Researcher: The target is the sulfurtransferase TusB: MLYIINKSHTDNLALSKCLQTASATDVVLLIEHAVYAALELSQSPLTAMAGSAVTVYALSPDMQARGVQQAACLDFIQYVDYAGFVELVAANQPIRSCF

The starting minibinder is: SSAKLKAKRIKRMIRKTKKKAVKLLKKKMPGLKPDVKIPKEEEMEEEAEKLSEEQILEKAKKMGAKMLKGFIKAIAKWQAAGGKPASSS

Predicted structure:
Amino acid sequence: MLYIINKSHTDNLALSKCLQTASATDVVLLIEHAVYAALELSQSPLTAMAGSAVTVYALSPDMQARGVQQAACLDFIQYVDYAGFVELVAANQPIRSCF
Amino acid sequence: SSAKLKAKRIKRMIRKTKKKAVKLLKKKMPGLKPDVKIPKEEEMEEEAEKLSEEQILEKAKKMGAKMLKGFIKAIAKWQAAGGKPASSS
């Protein structure tokens, strides 16, 4: 399953709730304001995902738009551009929006 | 300018991604209706003459966000209607 999160971890609890639901074969994609949760210093729920089997992606165009640098992010975060988004959606169904 | 070049590259990538996404998603998700609209480049160039380089780049990135929201919304609608993934090709 692909979980898509578009709000920062400070706006609501959607990220934390979806992370509690995600299993080892699931994929999480951070878009829009949710990319701030990838920052190591953000104290987001993602800090507990180190060593988890859940794969976390951040959308790099949204990171660039917000000045979120990859060097400042948690070391297990992976990155996709728009083409990578299409591949994730095609490969990881069903899709759940955690807005 | 460097920001204008980045914005043009982002816009081109968005358009290419939309074309590839519509084809791939229709193949994998029968009955999906991806109604995604992207502004034409000539409108953005005319507006760009009035904007700072940083504002031009930000508009291009917001255009990408609109495209993604459109696909996510279309997929959610298809899933709610009982859509089932096609077998791998």
């Amino acid at each position: 399953m692909l979980y898509i999160i578009n709000k920062s971890h400070t706006d609501n609890l959607a990220l934390s709730k979806c992370l509690q639901t995600a299993s080892a074969t699931d994929v999480v994609l951070l878009i829009e304001h949710a990319v701030y949760a990838a920052l190591e210093l953000s104290q987001s729920p993602l800090t507990a995902m180190a060593g988890s089997a859940v794969t976390v992606y951040a959308l790099s165009p949204d990171m660039q738009a917000r000045g979120v640098q990859q060097a400042a992010c948690l070391d297990f975060i992976q990155y996709v551009d728009y083409a990578g988004f299409v591949e994730l959606v095609a490969a990881n169904q069903p899709i759940r929006s955690c807005f | 300018s460097s920001a204008k070049l980045k914005a043009k590259r982002i816009k081109r990538m968005i358009r290419k991604t939309k074309k590839k996404a519509v084809k791939l998603l229709k193949k994998k998700m029968p009955g999906l209706k991806p109604d995604v609209k992207i502004p034409k480049e000539e409108e953005m160039e005319e507006e760009a003459e009035k904007l700072s380089e940083e504002q031009i780049l930000e508009k291009a990135k917001k255009m990408g966000a609109k495209m993604l929201k459109g696909f996510i919304k279309a997929i959610a609608k298809w899933q709610a209607a009982g859509g089932k993934p096609a077998s791998s090709s």

Modeller: All structures and binding effects discussed here are computed predictions rather than measurements.

Researcher: What does Leu68Trp, in the binder's third helix, do?

Modeller: Predicted affinity decreases. Leucine rests against the target's Leu59, Tyr82 and Phe85, whereas the tryptophan variant cannot be placed reliably. The large indole may overfill this hydrophobic patch.

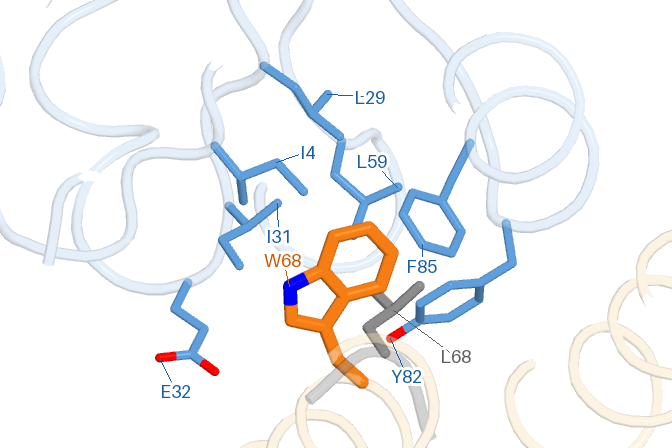
Leu68Trp, old side chain gray and new orange, with target residues including Leu59, Tyr82 and Phe85 in blue. Only one of the repeated predictions is pictured each time, with dashes for its possible hydrogen bonds; only those that persist from model to model count as bonds in the text.

Researcher: And Leu68Ala with Phe71Tyr, on the same helix?

Modeller: The pair decreases predicted affinity and leaves the binding arrangement uncertain. Alanine removes most of leucine's packing surface, while tyrosine adds a hydroxyl to a ring that lay against target Phe85. Either could be responsible.

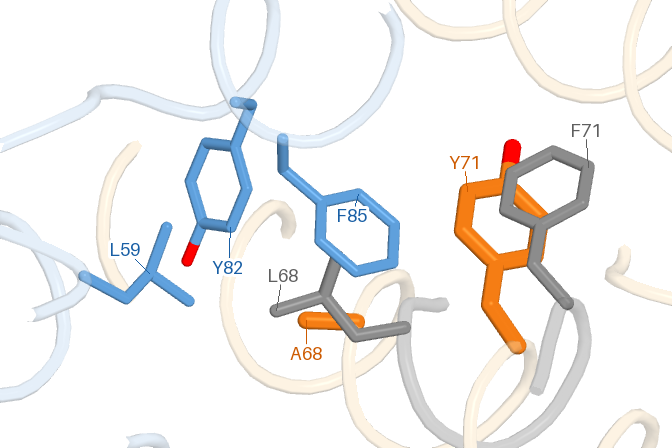
Leu68Ala and Phe71Tyr with target Leu59, Tyr82 and Phe85.

Researcher: What about Leu68Phe with Gln79Met, farther along that helix?

Modeller: Again predicted affinity decreases, and no dependable complex emerges. Phenylalanine may crowd leucine's site, and methionine cannot replace glutamine's hydrogen bond to the backbone of target Ile95. Their effects cannot be separated.

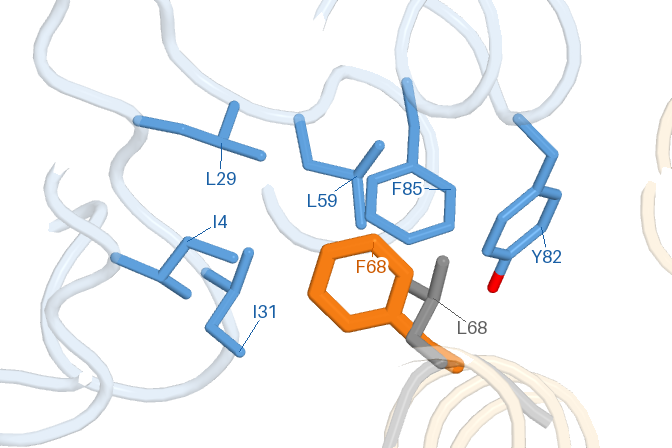
Leu68Phe with target Ile31, Leu59, Tyr82 and Phe85.

Researcher: How does Trp78Leu, also in the third helix, fare?

Modeller: It decreases predicted affinity, so the starting design remains the incumbent. Tryptophan only grazes target Gln93, yet the leucine variant has no clear docking position. That marginal contact does not explain the loss.

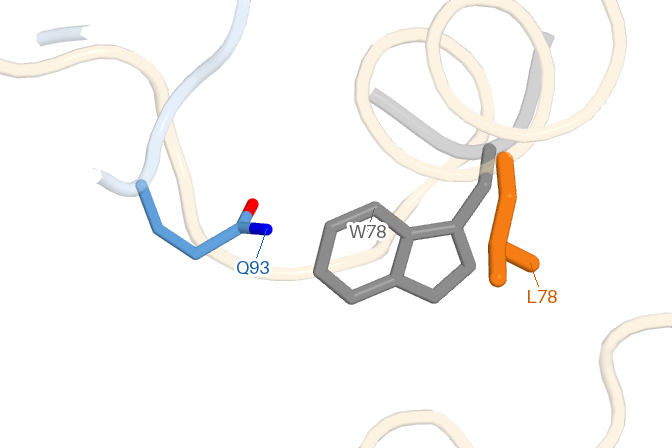
Trp78Leu beside target Gln93.

Researcher: The next round pairs Lys6Arg in the first helix with Ala76Glu in the third.

Modeller: Predicted affinity increases, and both swaps enter the incumbent. Neither residue at binder position 6 keeps a target contact, nor does Ala76. Glutamate, however, lies against target Ile95 and hydrogen-bonds to Ser97, including its backbone. Its reach and acceptor oxygens plausibly help, though the swaps are not tested separately.

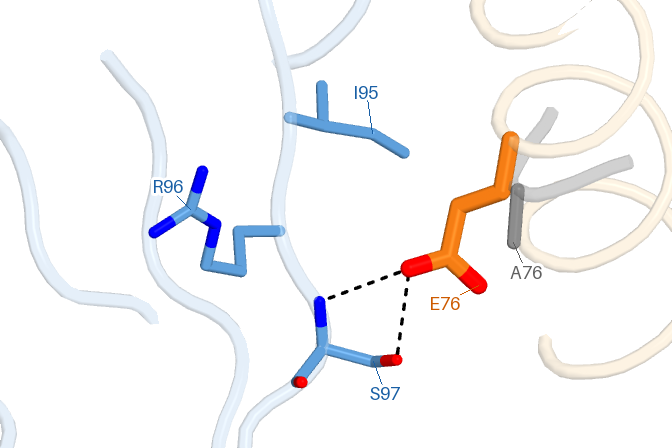
Ala76Glu with target Ile95, Arg96 and Ser97.

Researcher: What happens with Met29Val, in the loop after the first helix?

Modeller: Predicted affinity decreases sharply. The incumbent's methionine leans on target Gln93, but with valine the binder's placement is unresolved. A short, branched side chain may lack the reach this loop needs.

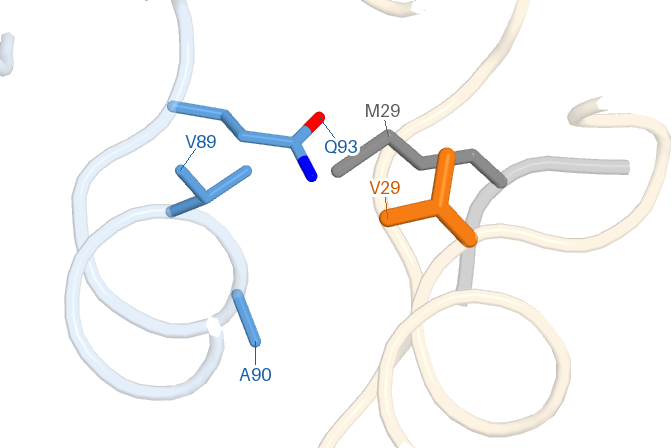
Met29Val with target Val89, Ala90 and Gln93.

Researcher: And Ile72Met with Glu76Asn, both in the third helix?

Modeller: Together they decrease predicted affinity. Methionine keeps isoleucine's contacts with target Ile4 and Phe85 but loses Phe99. The shorter asparagine only brushes target Ile95 and drops the hydrogen bonds to Ser97. Binder Lys69 also loses its salt bridge to target Glu32, and new first-helix contacts apparently do not compensate.

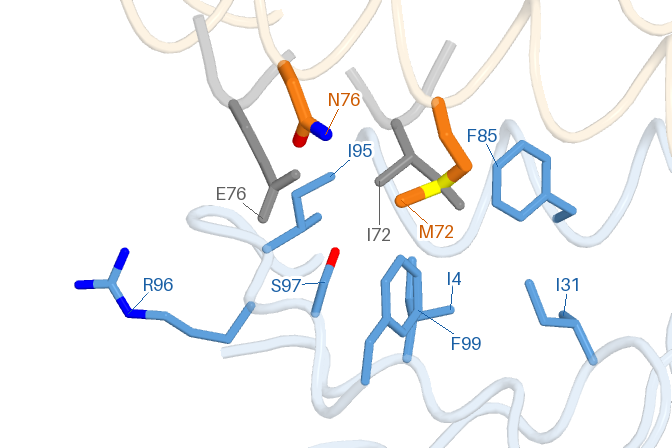
Ile72Met and Glu76Asn with target Ile4, Phe85, Ile95, Ser97 and Phe99.

Researcher: What does Leu25Lys do in the first helix?

Modeller: It brings a large decrease in predicted affinity. Leucine covers target Val86, and the lysine variant yields no trustworthy arrangement. Putting a charge against that nonpolar surface is probably costly.

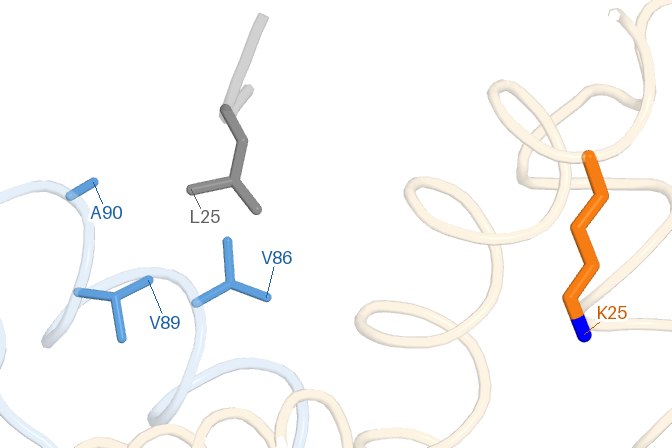
Leu25Lys laid onto the earlier design's pose, with target Val86, Val89 and Ala90.

Researcher: How about Glu76His in the third helix?

Modeller: Predicted affinity is essentially unchanged, so glutamate stays. Histidine retains packing on target Ile95 and a hydrogen bond to Ser97, though not the one to its backbone. Reaching that strand with a polar group may matter more than negative charge.

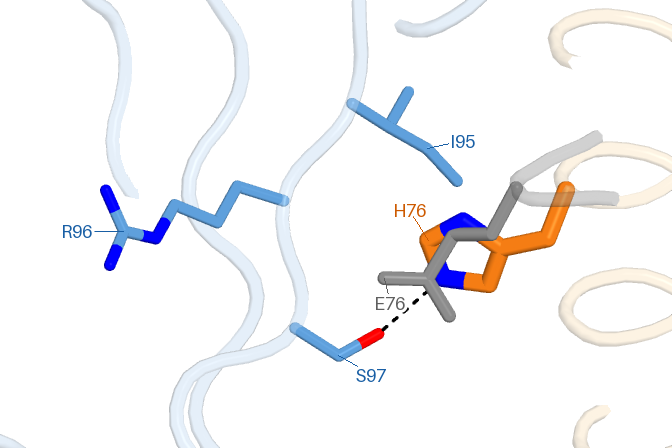
Glu76His with target Ile95, Arg96 and Ser97.

Researcher: What comes of Leu68Ile with its neighbour Lys69Tyr?

Modeller: Predicted affinity increases greatly, making this the incumbent. Isoleucine preserves leucine's contacts with target Leu59, Tyr82 and Phe85. Tyrosine trades lysine's salt bridge with target Glu32 for hydrogen bonds to Asn6 and Glu32, plus packing against Ile31, Glu32 and Phe99. A ring tipped with a hydroxyl seems suited to this partly polar surface, although isoleucine may contribute too.

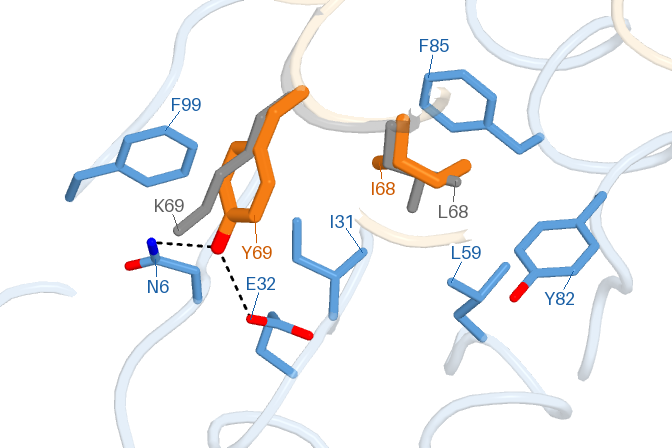
Leu68Ile and Lys69Tyr with target Asn6, Glu32, Leu59, Tyr82, Phe85 and Phe99.

Researcher: And Ile14Met in the first helix with Ile72Ser in the third?

Modeller: There is a steep decrease in predicted affinity, with no reliable placement. Binder Ile14 meets target Tyr82, while Ile72 nestles against target Ile4, Phe85 and Phe99. Small, polar serine would probably leave that hydrophobic site underfilled, but methionine may share the blame.

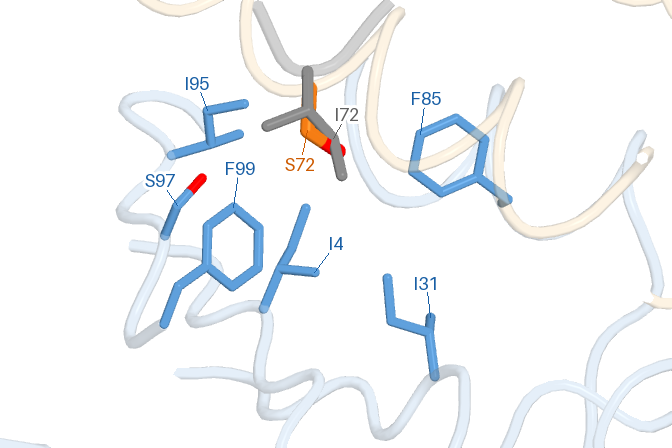
Ile72Ser with target Ile4, Phe85 and Phe99.

Researcher: What about Leu24Ile in the first helix?

Modeller: Predicted affinity holds about level, and the incumbent stays. Leucine rests on target Ala90, while isoleucine only skims Val86 and Ala90. Close packing here appears dispensable.

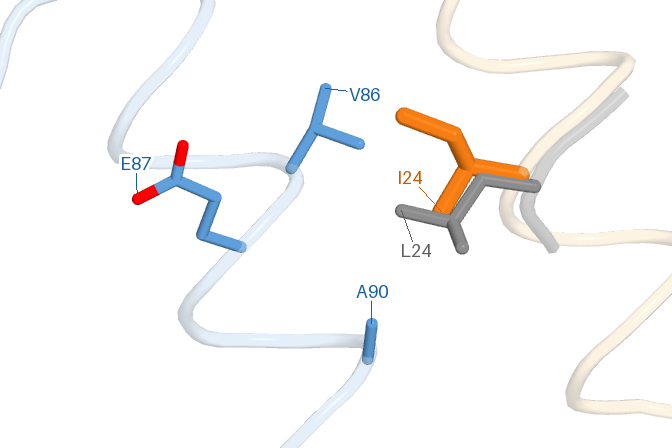
Leu24Ile with target Val86, Glu87 and Ala90.

Researcher: And Leu24Asn at the same position?

Modeller: It also leaves predicted affinity about the same, so leucine is kept. Asparagine gives up the contact with target Ala90, while the start of the helix gains contacts with target Gln64 and Ala65. Those may compensate, or position 24 may simply contribute little.

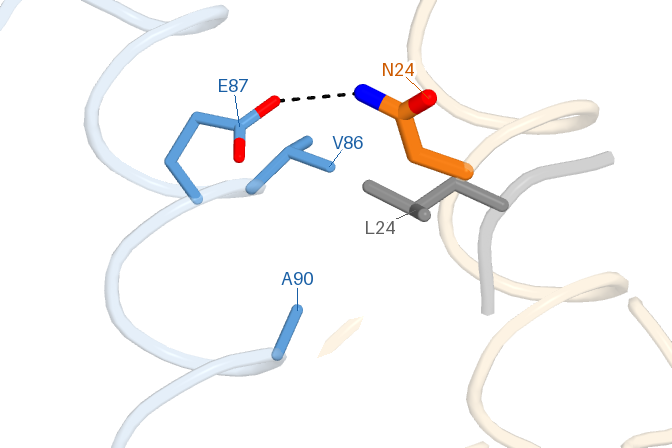
Leu24Asn with target Val86, Glu87 and Ala90.

Researcher: How does Gly64Arg in the third helix fare?

Modeller: Predicted affinity decreases. Glycine scarcely meets target Tyr82, and arginine only grazes it and Ala65. Binder Ile14, Ala21 and Leu25 lose packing on target Tyr82, Val86 and Val89, respectively, although binder Lys28 gains a salt bridge to target Glu87. The added bulk may shift how the first helix sits.

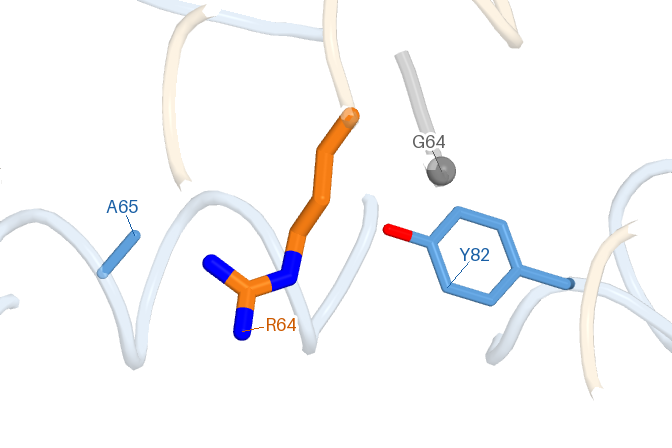
Gly64Arg with target Ala65 and Tyr82.

Researcher: What does Tyr69Ser do, back in the third helix?

Modeller: The swap decreases predicted affinity. Serine keeps neither the hydrogen bonds to target Asn6 and Glu32 nor the ring's packing on Ile31, Glu32 and Phe99. This round isolates tyrosine's value and suggests that the hydroxyl needs the ring's reach.

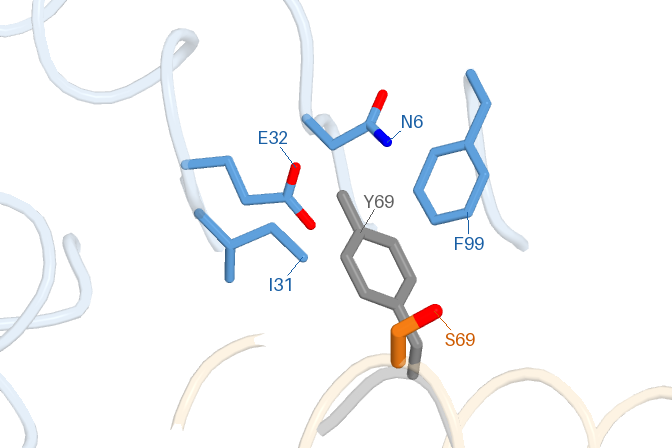
Tyr69Ser with target Asn6, Ile31, Glu32 and Phe99.

Researcher: And Leu57Phe with Trp78Tyr, toward opposite ends of that helix?

Modeller: Predicted affinity decreases with this pair. Binder position 57 has no lasting target contact either way, and position 78 loses its faint touch on target Gln93. Binder Leu25 also slips off target Val86, but these changes offer no firm explanation.

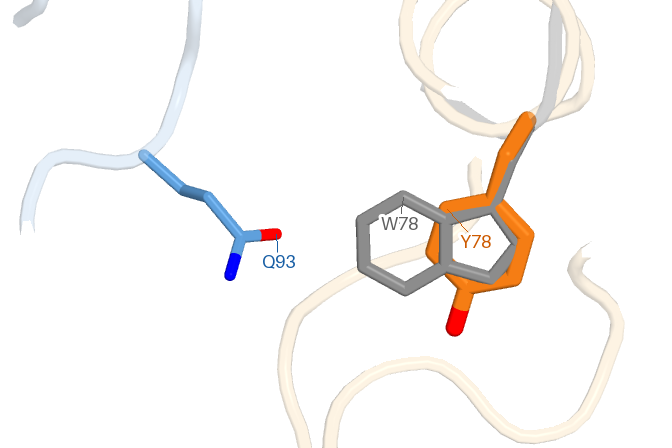
Trp78Tyr beside target Gln93.

Researcher: What happens with Lys18Met in the first helix?

Modeller: Predicted affinity increases, and methionine joins the incumbent. Neither side chain holds a target contact in this comparison, so the contacts leave the gain unexplained.

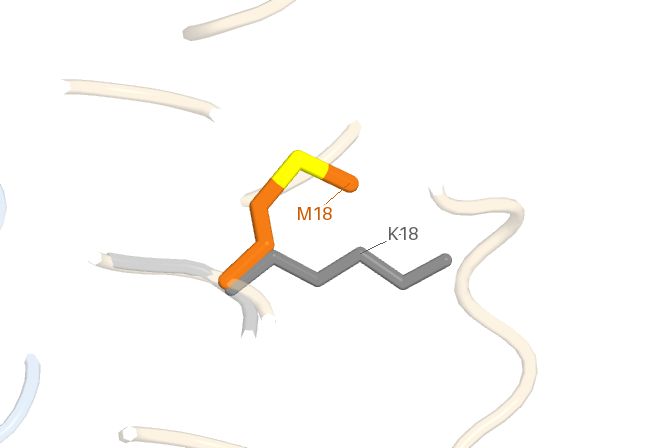
Lys18Met, with no target residue close enough to be drawn.

Researcher: How about Tyr69Trp with Pro85Ser, in the loop after the third helix?

Modeller: They greatly decrease predicted affinity. Tryptophan keeps tyrosine's packing partners but hydrogen-bonds to target Glu32 instead of Asn6. Serine replaces proline's packing on target Gln93 with a hydrogen bond and touches Ala90. Elsewhere, binder Ile68 loses target Leu59, and binder Glu76 loses a hydrogen bond to target Ser97. A bulkier ring or a looser loop could be disturbing the fit.

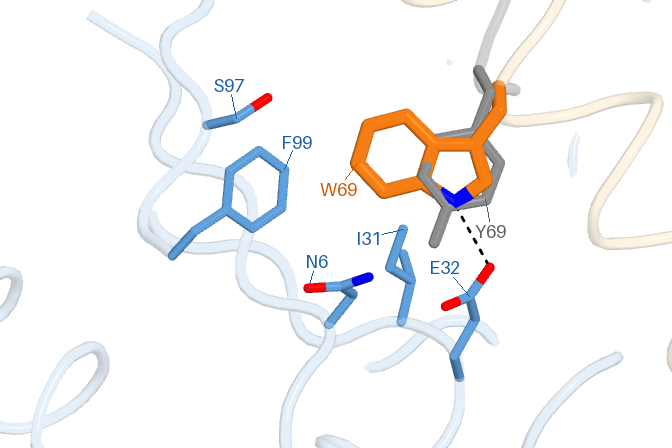
Tyr69Trp with target Asn6, Ile31, Glu32, Ser97 and Phe99.

Researcher: And Phe71Met in the third helix?

Modeller: Predicted affinity increases, and the swap is carried forward. Both side chains lie against target Phe85. Binder Ile10 and Met13 gain contacts with target Ala65 and Pro61, while binder Met67 and Tyr69 lose those with target Tyr82 and Ile31. Flexible methionine may let the helices settle more favorably.

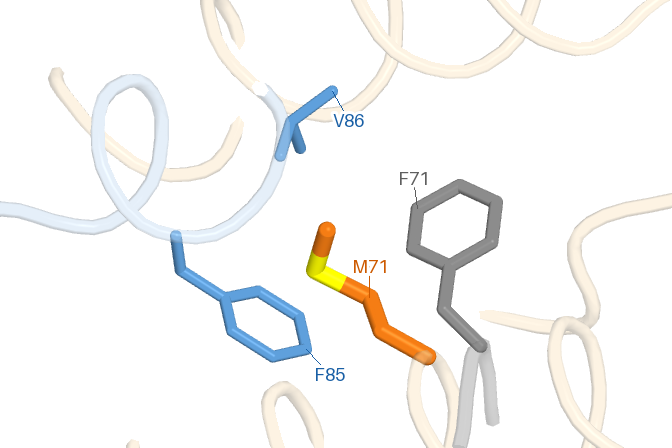
Phe71Met with target Phe85 and Val86.

Researcher: Which design ranks best overall?

Modeller: The one carrying Lys6Arg, Lys18Met, Leu68Ile, Lys69Tyr, Phe71Met and Ala76Glu. Its predicted affinity is far above the starting design's, and its interface is modelled with confidence.

Its sequence is: SSAKLRAKRIKRMIRKTMKKAVKLLKKKMPGLKPDVKIPKEEEMEEEAEKLSEEQILEKAKKMGAKMIYGMIKAIEKWQAAGGKPASSS

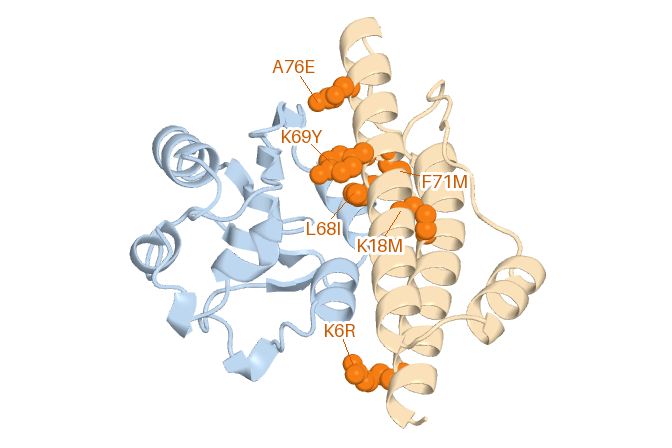
The final complex, with the target pale blue, the binder pale orange and side chains that differ from the start as orange spheres.

Researcher: What does this target want from a binder?

Modeller: The predictions favor a third helix with medium-sized hydrophobic side chains. Binder Ile68, Met71, Ile72 and Ile75 together cover target Ile4, Leu59, Tyr82, Phe85 and Val89. Beside them, side chains that both pack and hydrogen-bond are favored: tyrosine at 69 for target Asn6, Glu32 and Phe99, glutamate or histidine at 76 for target Ile95 and Ser97, and glutamine at 79 for the target's Ile95 backbone.

The first helix and following loop extend the nonpolar cover, with binder Leu25 on target Val86 and binder Met29 on target Val89 and Ala90. Methionine is also favored at 18, where it meets target Tyr82 in the final model. Binder position 24 tolerates both swaps tried.

The predictions argue against lysine at binder position 25, valine at 29, arginine at 64, tryptophan at 68, serine at 69 and leucine at 78. Alanine or phenylalanine at 68, tryptophan at 69, serine or methionine at 72 and asparagine at 76 also look unfavorable, though that evidence comes only from paired swaps.